Q: Which surface of the target does this nanobody cover?

A: The target is the CRISPR-associated protein Csx16 from Gammaproteobacteria, possibly just one domain of it. The nanobody's CDR2 and CDR3 loops cover a patch made of several strands, the end of a helix and the loop that follows. Structures and outcomes here all come from comparing computed models, with nothing measured.

Q: These are the sequences, each numbered straight along its chain, without antibody numbering.

Target: MAVWFVSRHQGAIDWIKTQNIHIDHWVSHLEIDRIQANDIVIGTLPLHMVAQICEKGARFYCLSINLQESLRGQELTASQLAVQQCGLQPFFVKKL

Starting nanobody: QVQLVESGGGLVQAGDSLRLSCAASGRTSSFAAMGWFRQALGKEREFVAVIIPIINETYYTDSVKGRFTISRDNAKNTVYLQMNSLKPEDTAVYYCARAKKTYLDLERLDGNMDYWGQGTQVTVSS

The two are predicted to dock like this:
Amino acid sequence: MAVWFVSRHQGAIDWIKTQNIHIDHWVSHLEIDRIQANDIVIGTLPLHMVAQICEKGARFYCLSINLQESLRGQELTASQLAVQQCGLQPFFVKKL
Amino acid sequence: QVQLVESGGGLVQAGDSLRLSCAASGRTSSFAAMGWFRQALGKEREFVAVIIPIINETYYTDSVKGRFTISRDNAKNTVYLQMNSLKPEDTAVYYCARAKKTYLDLERLDGNMDYWGQGTQVTVSS
């Protein structure tokens, strides 16, 4: 079992590093052939890729970034965006 | 660094409920995994429940599923274990634990808790 973080967004990378969670693989692109059953994949990926992850018996958590209401309409740096409301939400996707 | 203090243990009868509390003090992260473990007399310490706030997940050992609920009050930096329908086999010292680095899988997380409380005794008489 391995934990994969898939992102090219530096703000997302910086945010996840502040969370003190163990990531086995930091990648900019998903290499689906390397994903094994019971792996955990974290990122923002198209539905067809999430379906492939789930088909392999791995779990997917979508990285989301939500701006706080008080910060809407302000110009924000990449670092400010990374410290905004971020979360991990599980998804299961099956291609029909 | 981080100190963990359990409370809420005691002597109860089978079928009763108890609520354990674990207050964390010192330098803390609101997203670190926290959990409850127990050790019965003459046995090894075993996993009971864990909460992983960053992914909003909870995990339980099979023998407590449906009876125990782990929860967290981030404002008070406190984790709770609500124990319902207690059985004599639930008798143990219950320990609160916290990870410095959170593994997202239970197998690695179970073996990698860094901070431990002193424990609180729970005794369930038949």

Each mutant is compared with the reference, the best design so far. What does Ile54Val do in the nanobody's CDR2?

A: Ile54 rests against the target's Trp15, Gln19, Ile21 and Leu88. Shortening it brings a large predicted loss, and the mutant has no reliable placement on the target. The missing methyl group may help fill this mostly nonpolar patch.

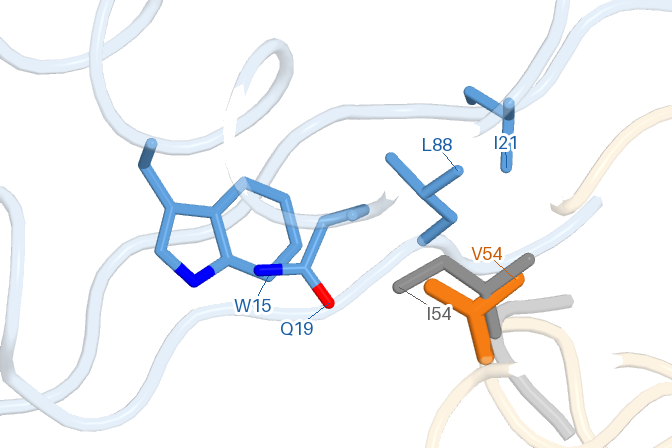
Ile54Val overlaid on the reference pose near Trp15, Gln19, Ile21 and Leu88, with the old side chain gray, the new one orange and target residues blue. Dashes in these pictures mark polar contacts in a single prediction; the description keeps to bonds found in a majority of the models.

Q: What about Ala32Pro, in CDR1?

A: Ala32 has no lasting contact with the target, yet the mutation is predicted to be very harmful, leaving the binding mode uncertain. Proline restricts the backbone and might distort the loop.

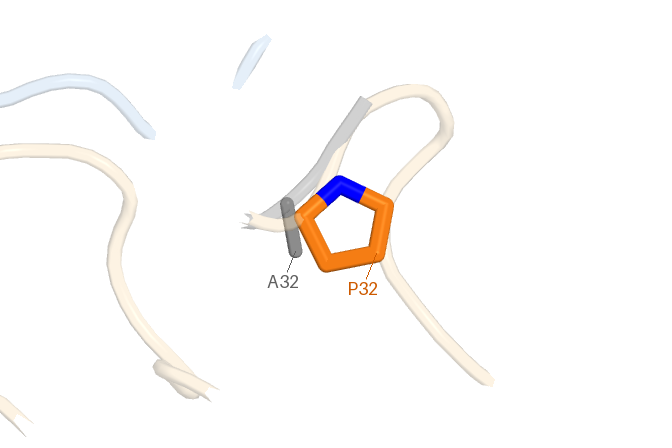
Ala32Pro overlaid on the reference pose, with no target residue near enough to draw.

Q: And Met113Phe, in CDR3?

A: Met113 also sits away from the target. Predicted affinity is much lower, with no dependable pose. Contacts cannot explain this, though a rigid ring could disturb how CDR3 folds against the nanobody.

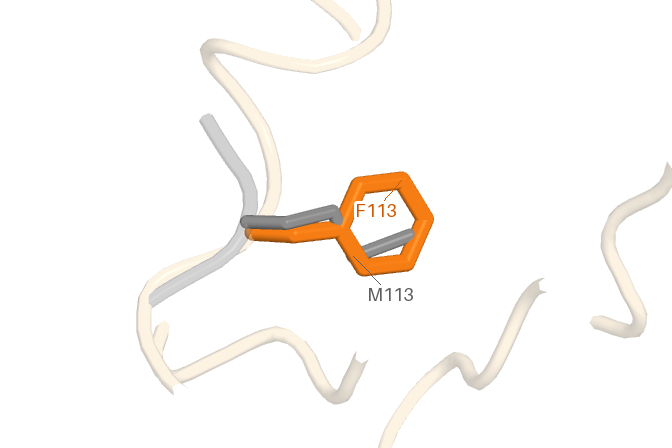
Met113Phe overlaid on the reference pose, with no target residue within range.

Q: How does Thr102Asn fare?

A: Thr102, in CDR3, hydrogen-bonds backbone to backbone with the target's Asn20 and His22 and leans on its Ile21. The result is a large predicted loss, without a convincing complex. Threonine branches at its beta carbon, which favors an extended backbone, so asparagine may support this pairing less well.

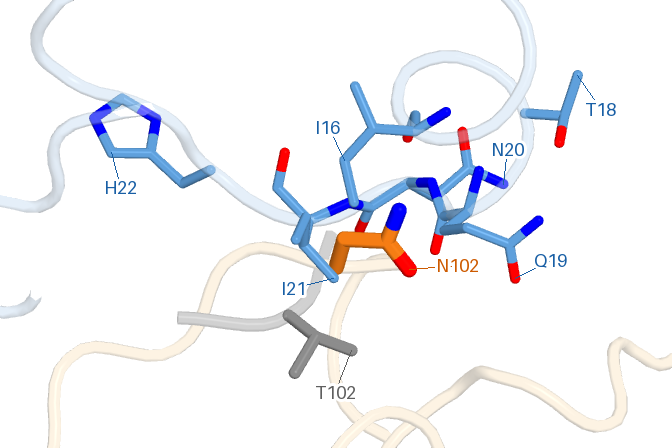
Thr102Asn overlaid on the reference pose beside target Ile16 and Thr18 through His22.

Q: What happens with Ile54His/Tyr103Glu/Arg108His?

A: Ile54 occupies the patch around target Ile21, Tyr103 lies against target His22, and Arg108 forms a salt bridge with target Asp24. The combination is predicted to be very harmful, and no clear pose emerges. Three contacts are altered at once, so none can be singled out.

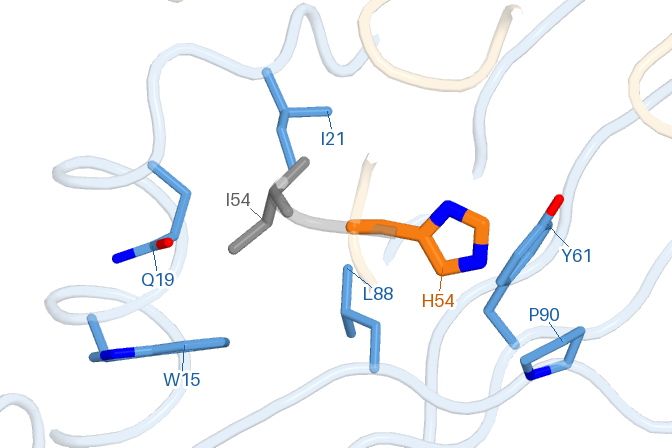
Ile54His among target Trp15, Gln19, Ile21, Tyr61, Leu88 and Pro90.

Q: And Ile54Val/Asn56Asp/Asp110Leu?

A: Of these, only Ile54 touches the target steadily; Asn56 in CDR2 and Asp110 in CDR3 do not. This mutant is a predicted gain and becomes the reference. Val54 keeps target Ile21 and Leu88, while Asp56 and Leu110 make no steady contact. Since Ile54Val alone is a large predicted loss, one or both companions presumably compensate, but the contacts do not show how.

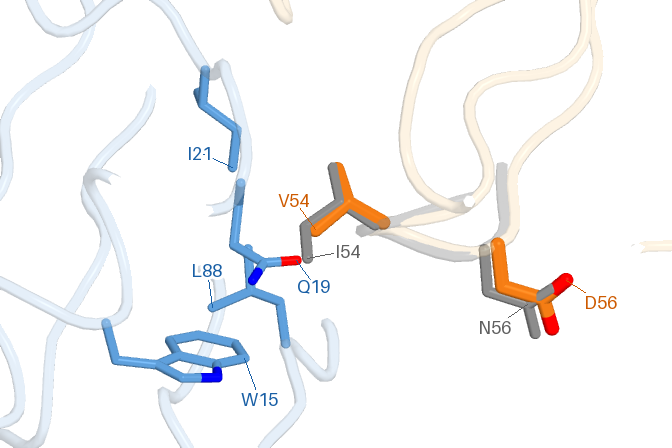
Ile54Val and Asn56Asp with target Trp15, Gln19, Ile21 and Leu88.

Q: What does Ile55Val do on that background?

A: Ile55, in CDR2, sits against the target's Tyr61 and Leu88. The mutation is predicted to be helpful and is carried forward. Val55 retains both contacts, and the nanobody's Leu104 now reaches Tyr61 too. The smaller side chain may let both loops settle more closely around that ring.

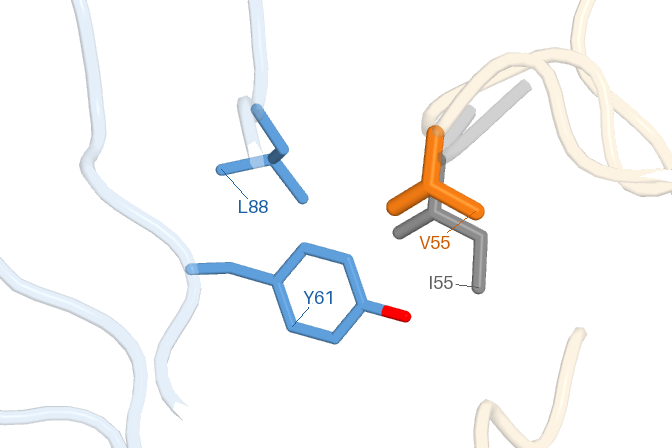
Ile55Val next to target Tyr61 and Leu88.

Q: How about Val54Met/Val55Tyr/Asp105Asn?

A: In the current reference, Val54 touches target Gln19 and Ile21, Val55 touches Tyr61 and Leu88, and Asp105 touches Met1. Predicted affinity drops sharply. Met54 shifts to target Trp15 and Leu88, Tyr55 hydrogen-bonds to Tyr61 and reaches Pro90, and Asn105 stays on Met1. The nanobody's Arg108 gains a hydrogen bond to target His22, but its Glu57 and Leu104 lose packing with Tyr61 and Ile42, respectively. Extra bulk in CDR2 may displace the loops, though no single mutation is isolated.

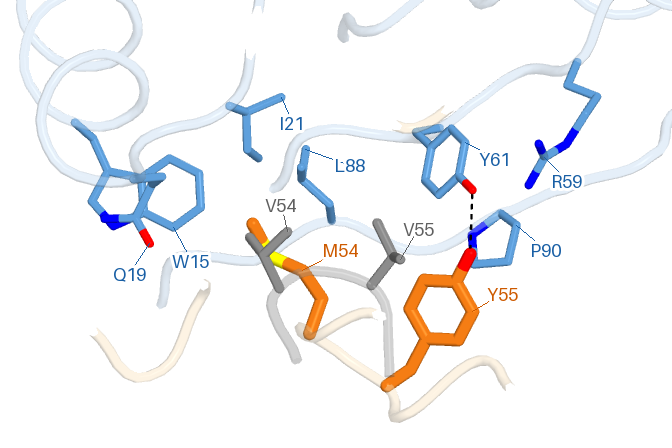
Val54Met and Val55Tyr among target Trp15, Gln19, Ile21, Arg59, Tyr61, Leu88 and Pro90.

Q: What comes of Tyr103Lys?

A: Tyr103 lies against the target's His22, and replacing it is predicted to be very harmful. Lys103 only grazes the histidine, and the salt bridge from the nanobody's Arg108 to target Asp24 disappears. The ring probably offers a broad contact surface and steadies this part of CDR3.

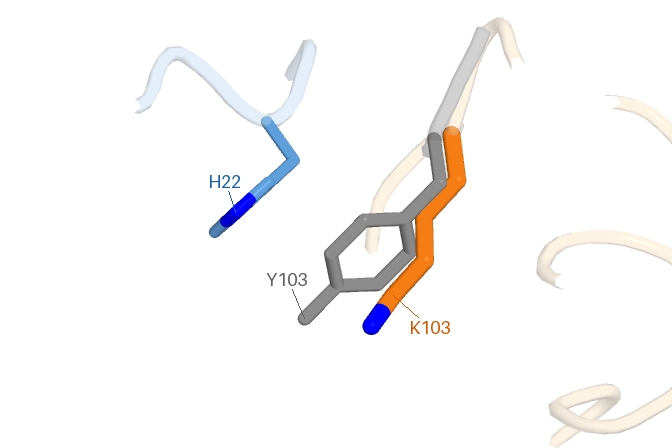
Tyr103Lys beside target His22.

Q: And Lys101Leu?

A: Lys101, in CDR3, also contacts target His22. The swap is predicted to be harmless, and the reference stays. Leu101 spreads across target Asn20, Ile21 and His22, but the added contact apparently contributes little.

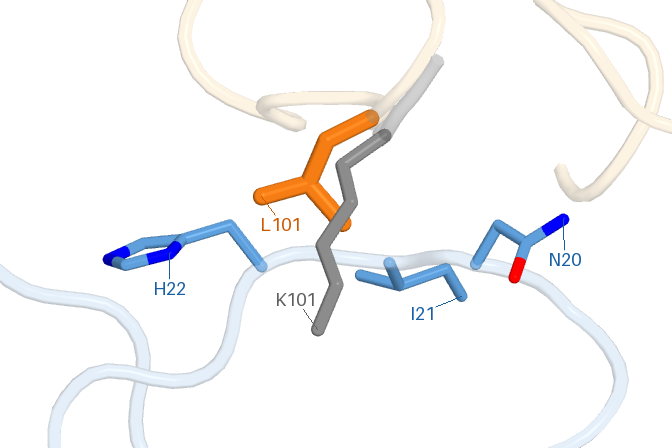
Lys101Leu with target Asn20, Ile21 and His22.

Q: What is the effect of Arg108Glu?

A: Arg108 pairs with the target's Asp24. Predicted affinity is lower after the charge reversal. Glu108 merely brushes target Met1, although the nanobody's Thr102 regains contact with Ile21. The likely cost is losing the salt bridge and placing one acid near another.

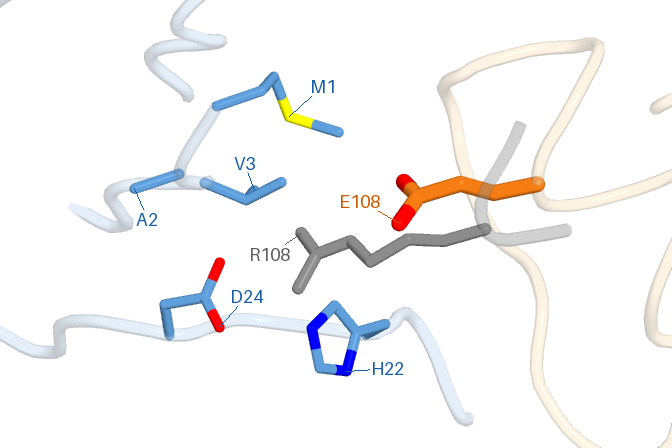
Arg108Glu near target Met1, Ala2, Val3, His22 and Asp24.

Q: What about Val54Leu/Glu57Lys/Thr102Ile?

A: Val54 touches target Gln19 and Ile21, Glu57 hydrogen-bonds to and rests on Tyr61, and Thr102 pairs with the target backbone. Together the mutations give a large predicted loss. Leu54 contacts target Ile21 and Leu88, and Ile102 keeps the backbone bonds while touching Ile21. Lys57, however, loses Tyr61 and lies near the target's positive Arg59. The nanobody's Leu104 also leaves Tyr61, while its Lys101 and Arg108 add contacts with Asn20 and His22. Charge repulsion is a plausible cause, but the three effects cannot be separated.

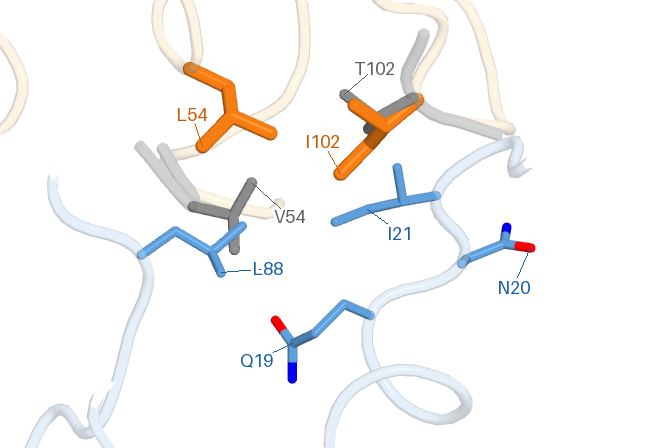
Thr102Ile and Val54Leu with target Gln19, Asn20, Ile21 and Leu88.

Q: And Thr102Val alone?

A: Thr102 holds the backbone bonds to target Asn20 and His22. Predicted affinity is essentially unchanged, so threonine stays. Val102 preserves both bonds and nestles against Asn20 and Ile21. Considering asparagine's result on the starting design, the branched shape seems to matter more than the hydroxyl.

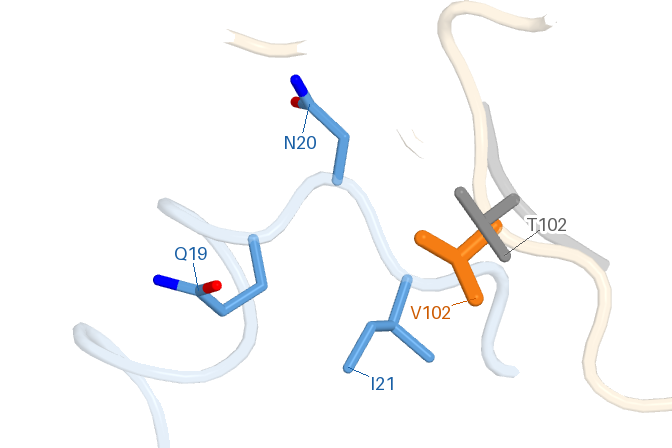
Thr102Val beside target Gln19, Asn20 and Ile21.

Q: How does Lys101Gln compare?

A: Lys101 rests on target His22, and this mutation is predicted to be neutral and is not kept. Gln101 maintains the contact and adds a hydrogen bond to His22, which may do little more than replace bonds to water.

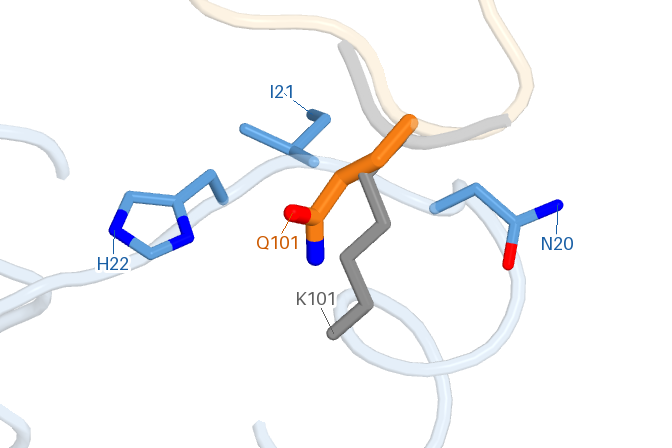
Lys101Gln with target Asn20, Ile21 and His22.

Q: What does Lys100Arg/Leu104Glu/Asp105Glu do?

A: Lys100 skims target Asn20, Leu104 sits among Ile21, Ile40, Ile42 and Tyr61, and Asp105 touches Met1. Predicted affinity is far lower, and the mutant finds no trustworthy pose. Putting a charge into Leu104's nonpolar pocket is the likeliest reason, although the other mutations may contribute.

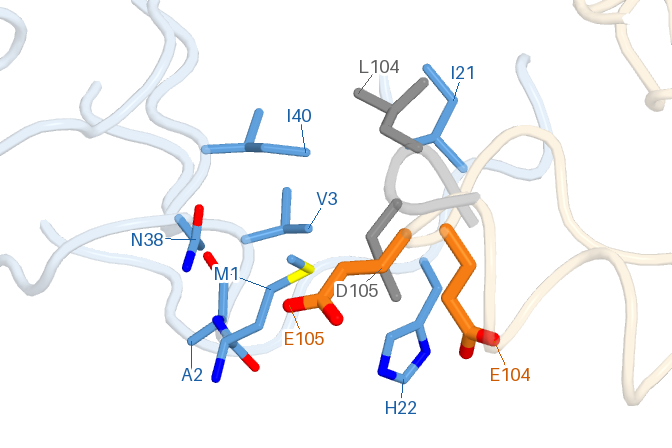
Leu104Glu and Asp105Glu overlaid on the reference pose near target Met1, Ala2, Val3, Ile21, His22, Asn38 and Ile40.

Q: And Lys101Ser?

A: Serine replaces the long side chain lying on target His22. This is predicted to be harmless, leaving the reference in place. Ser101 makes only faint contact with target Asn20, Ile21 and His22. With leucine and glutamine also tolerated, this side chain appears to carry little of the interface.

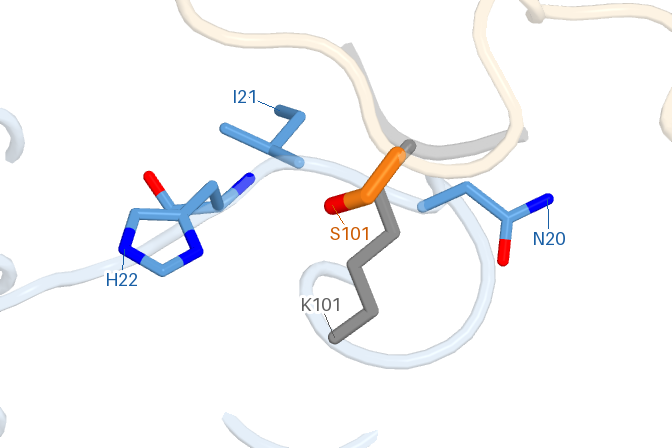
Lys101Ser near target Asn20, Ile21 and His22.

Q: Which design is best overall?

A: It is the one carrying Ile54Val/Ile55Val/Asn56Asp/Asp110Leu. Its predicted affinity is much higher than the starting design's, with moderate confidence in the modelled interface.

Final nanobody: QVQLVESGGGLVQAGDSLRLSCAASGRTSSFAAMGWFRQALGKEREFVAVIIPVVDETYYTDSVKGRFTISRDNAKNTVYLQMNSLKPEDTAVYYCARAKKTYLDLERLLGNMDYWGQGTQVTVSS

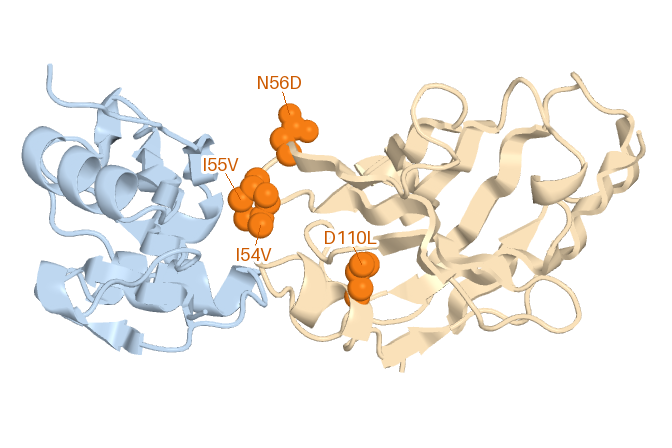
The whole final complex, with the target pale blue, the nanobody pale orange and side chains that differ from the start as orange spheres.

Q: What does this target want from a binder?

A: The predictions favor a CDR3 that pairs its backbone with target Asn20 and His22 through a beta-branched residue at 102, either threonine or valine. They also favor tyrosine at 103 against His22 and a positive residue at 108 for Asp24. Leucine at 104 suits the pocket of target Ile21, Ile40, Ile42 and Tyr61, while position 101 is permissive.

In CDR2, they favor compact nonpolar residues: valine at 55 against target Tyr61 and Leu88, and valine at 54 against Gln19 and Ile21, though the latter is favored only alongside Asn56Asp/Asp110Leu. Glutamate at 57 supplies a hydrogen bond to Tyr61.

The predictions argue against Ala32Pro, Met113Phe, Thr102Asn, Tyr103Lys and an acid at 108. Less certainly, because they appear only in combinations, bulky residues at 54 and 55, a positive charge at 57 and a charge at 104 are also best avoided.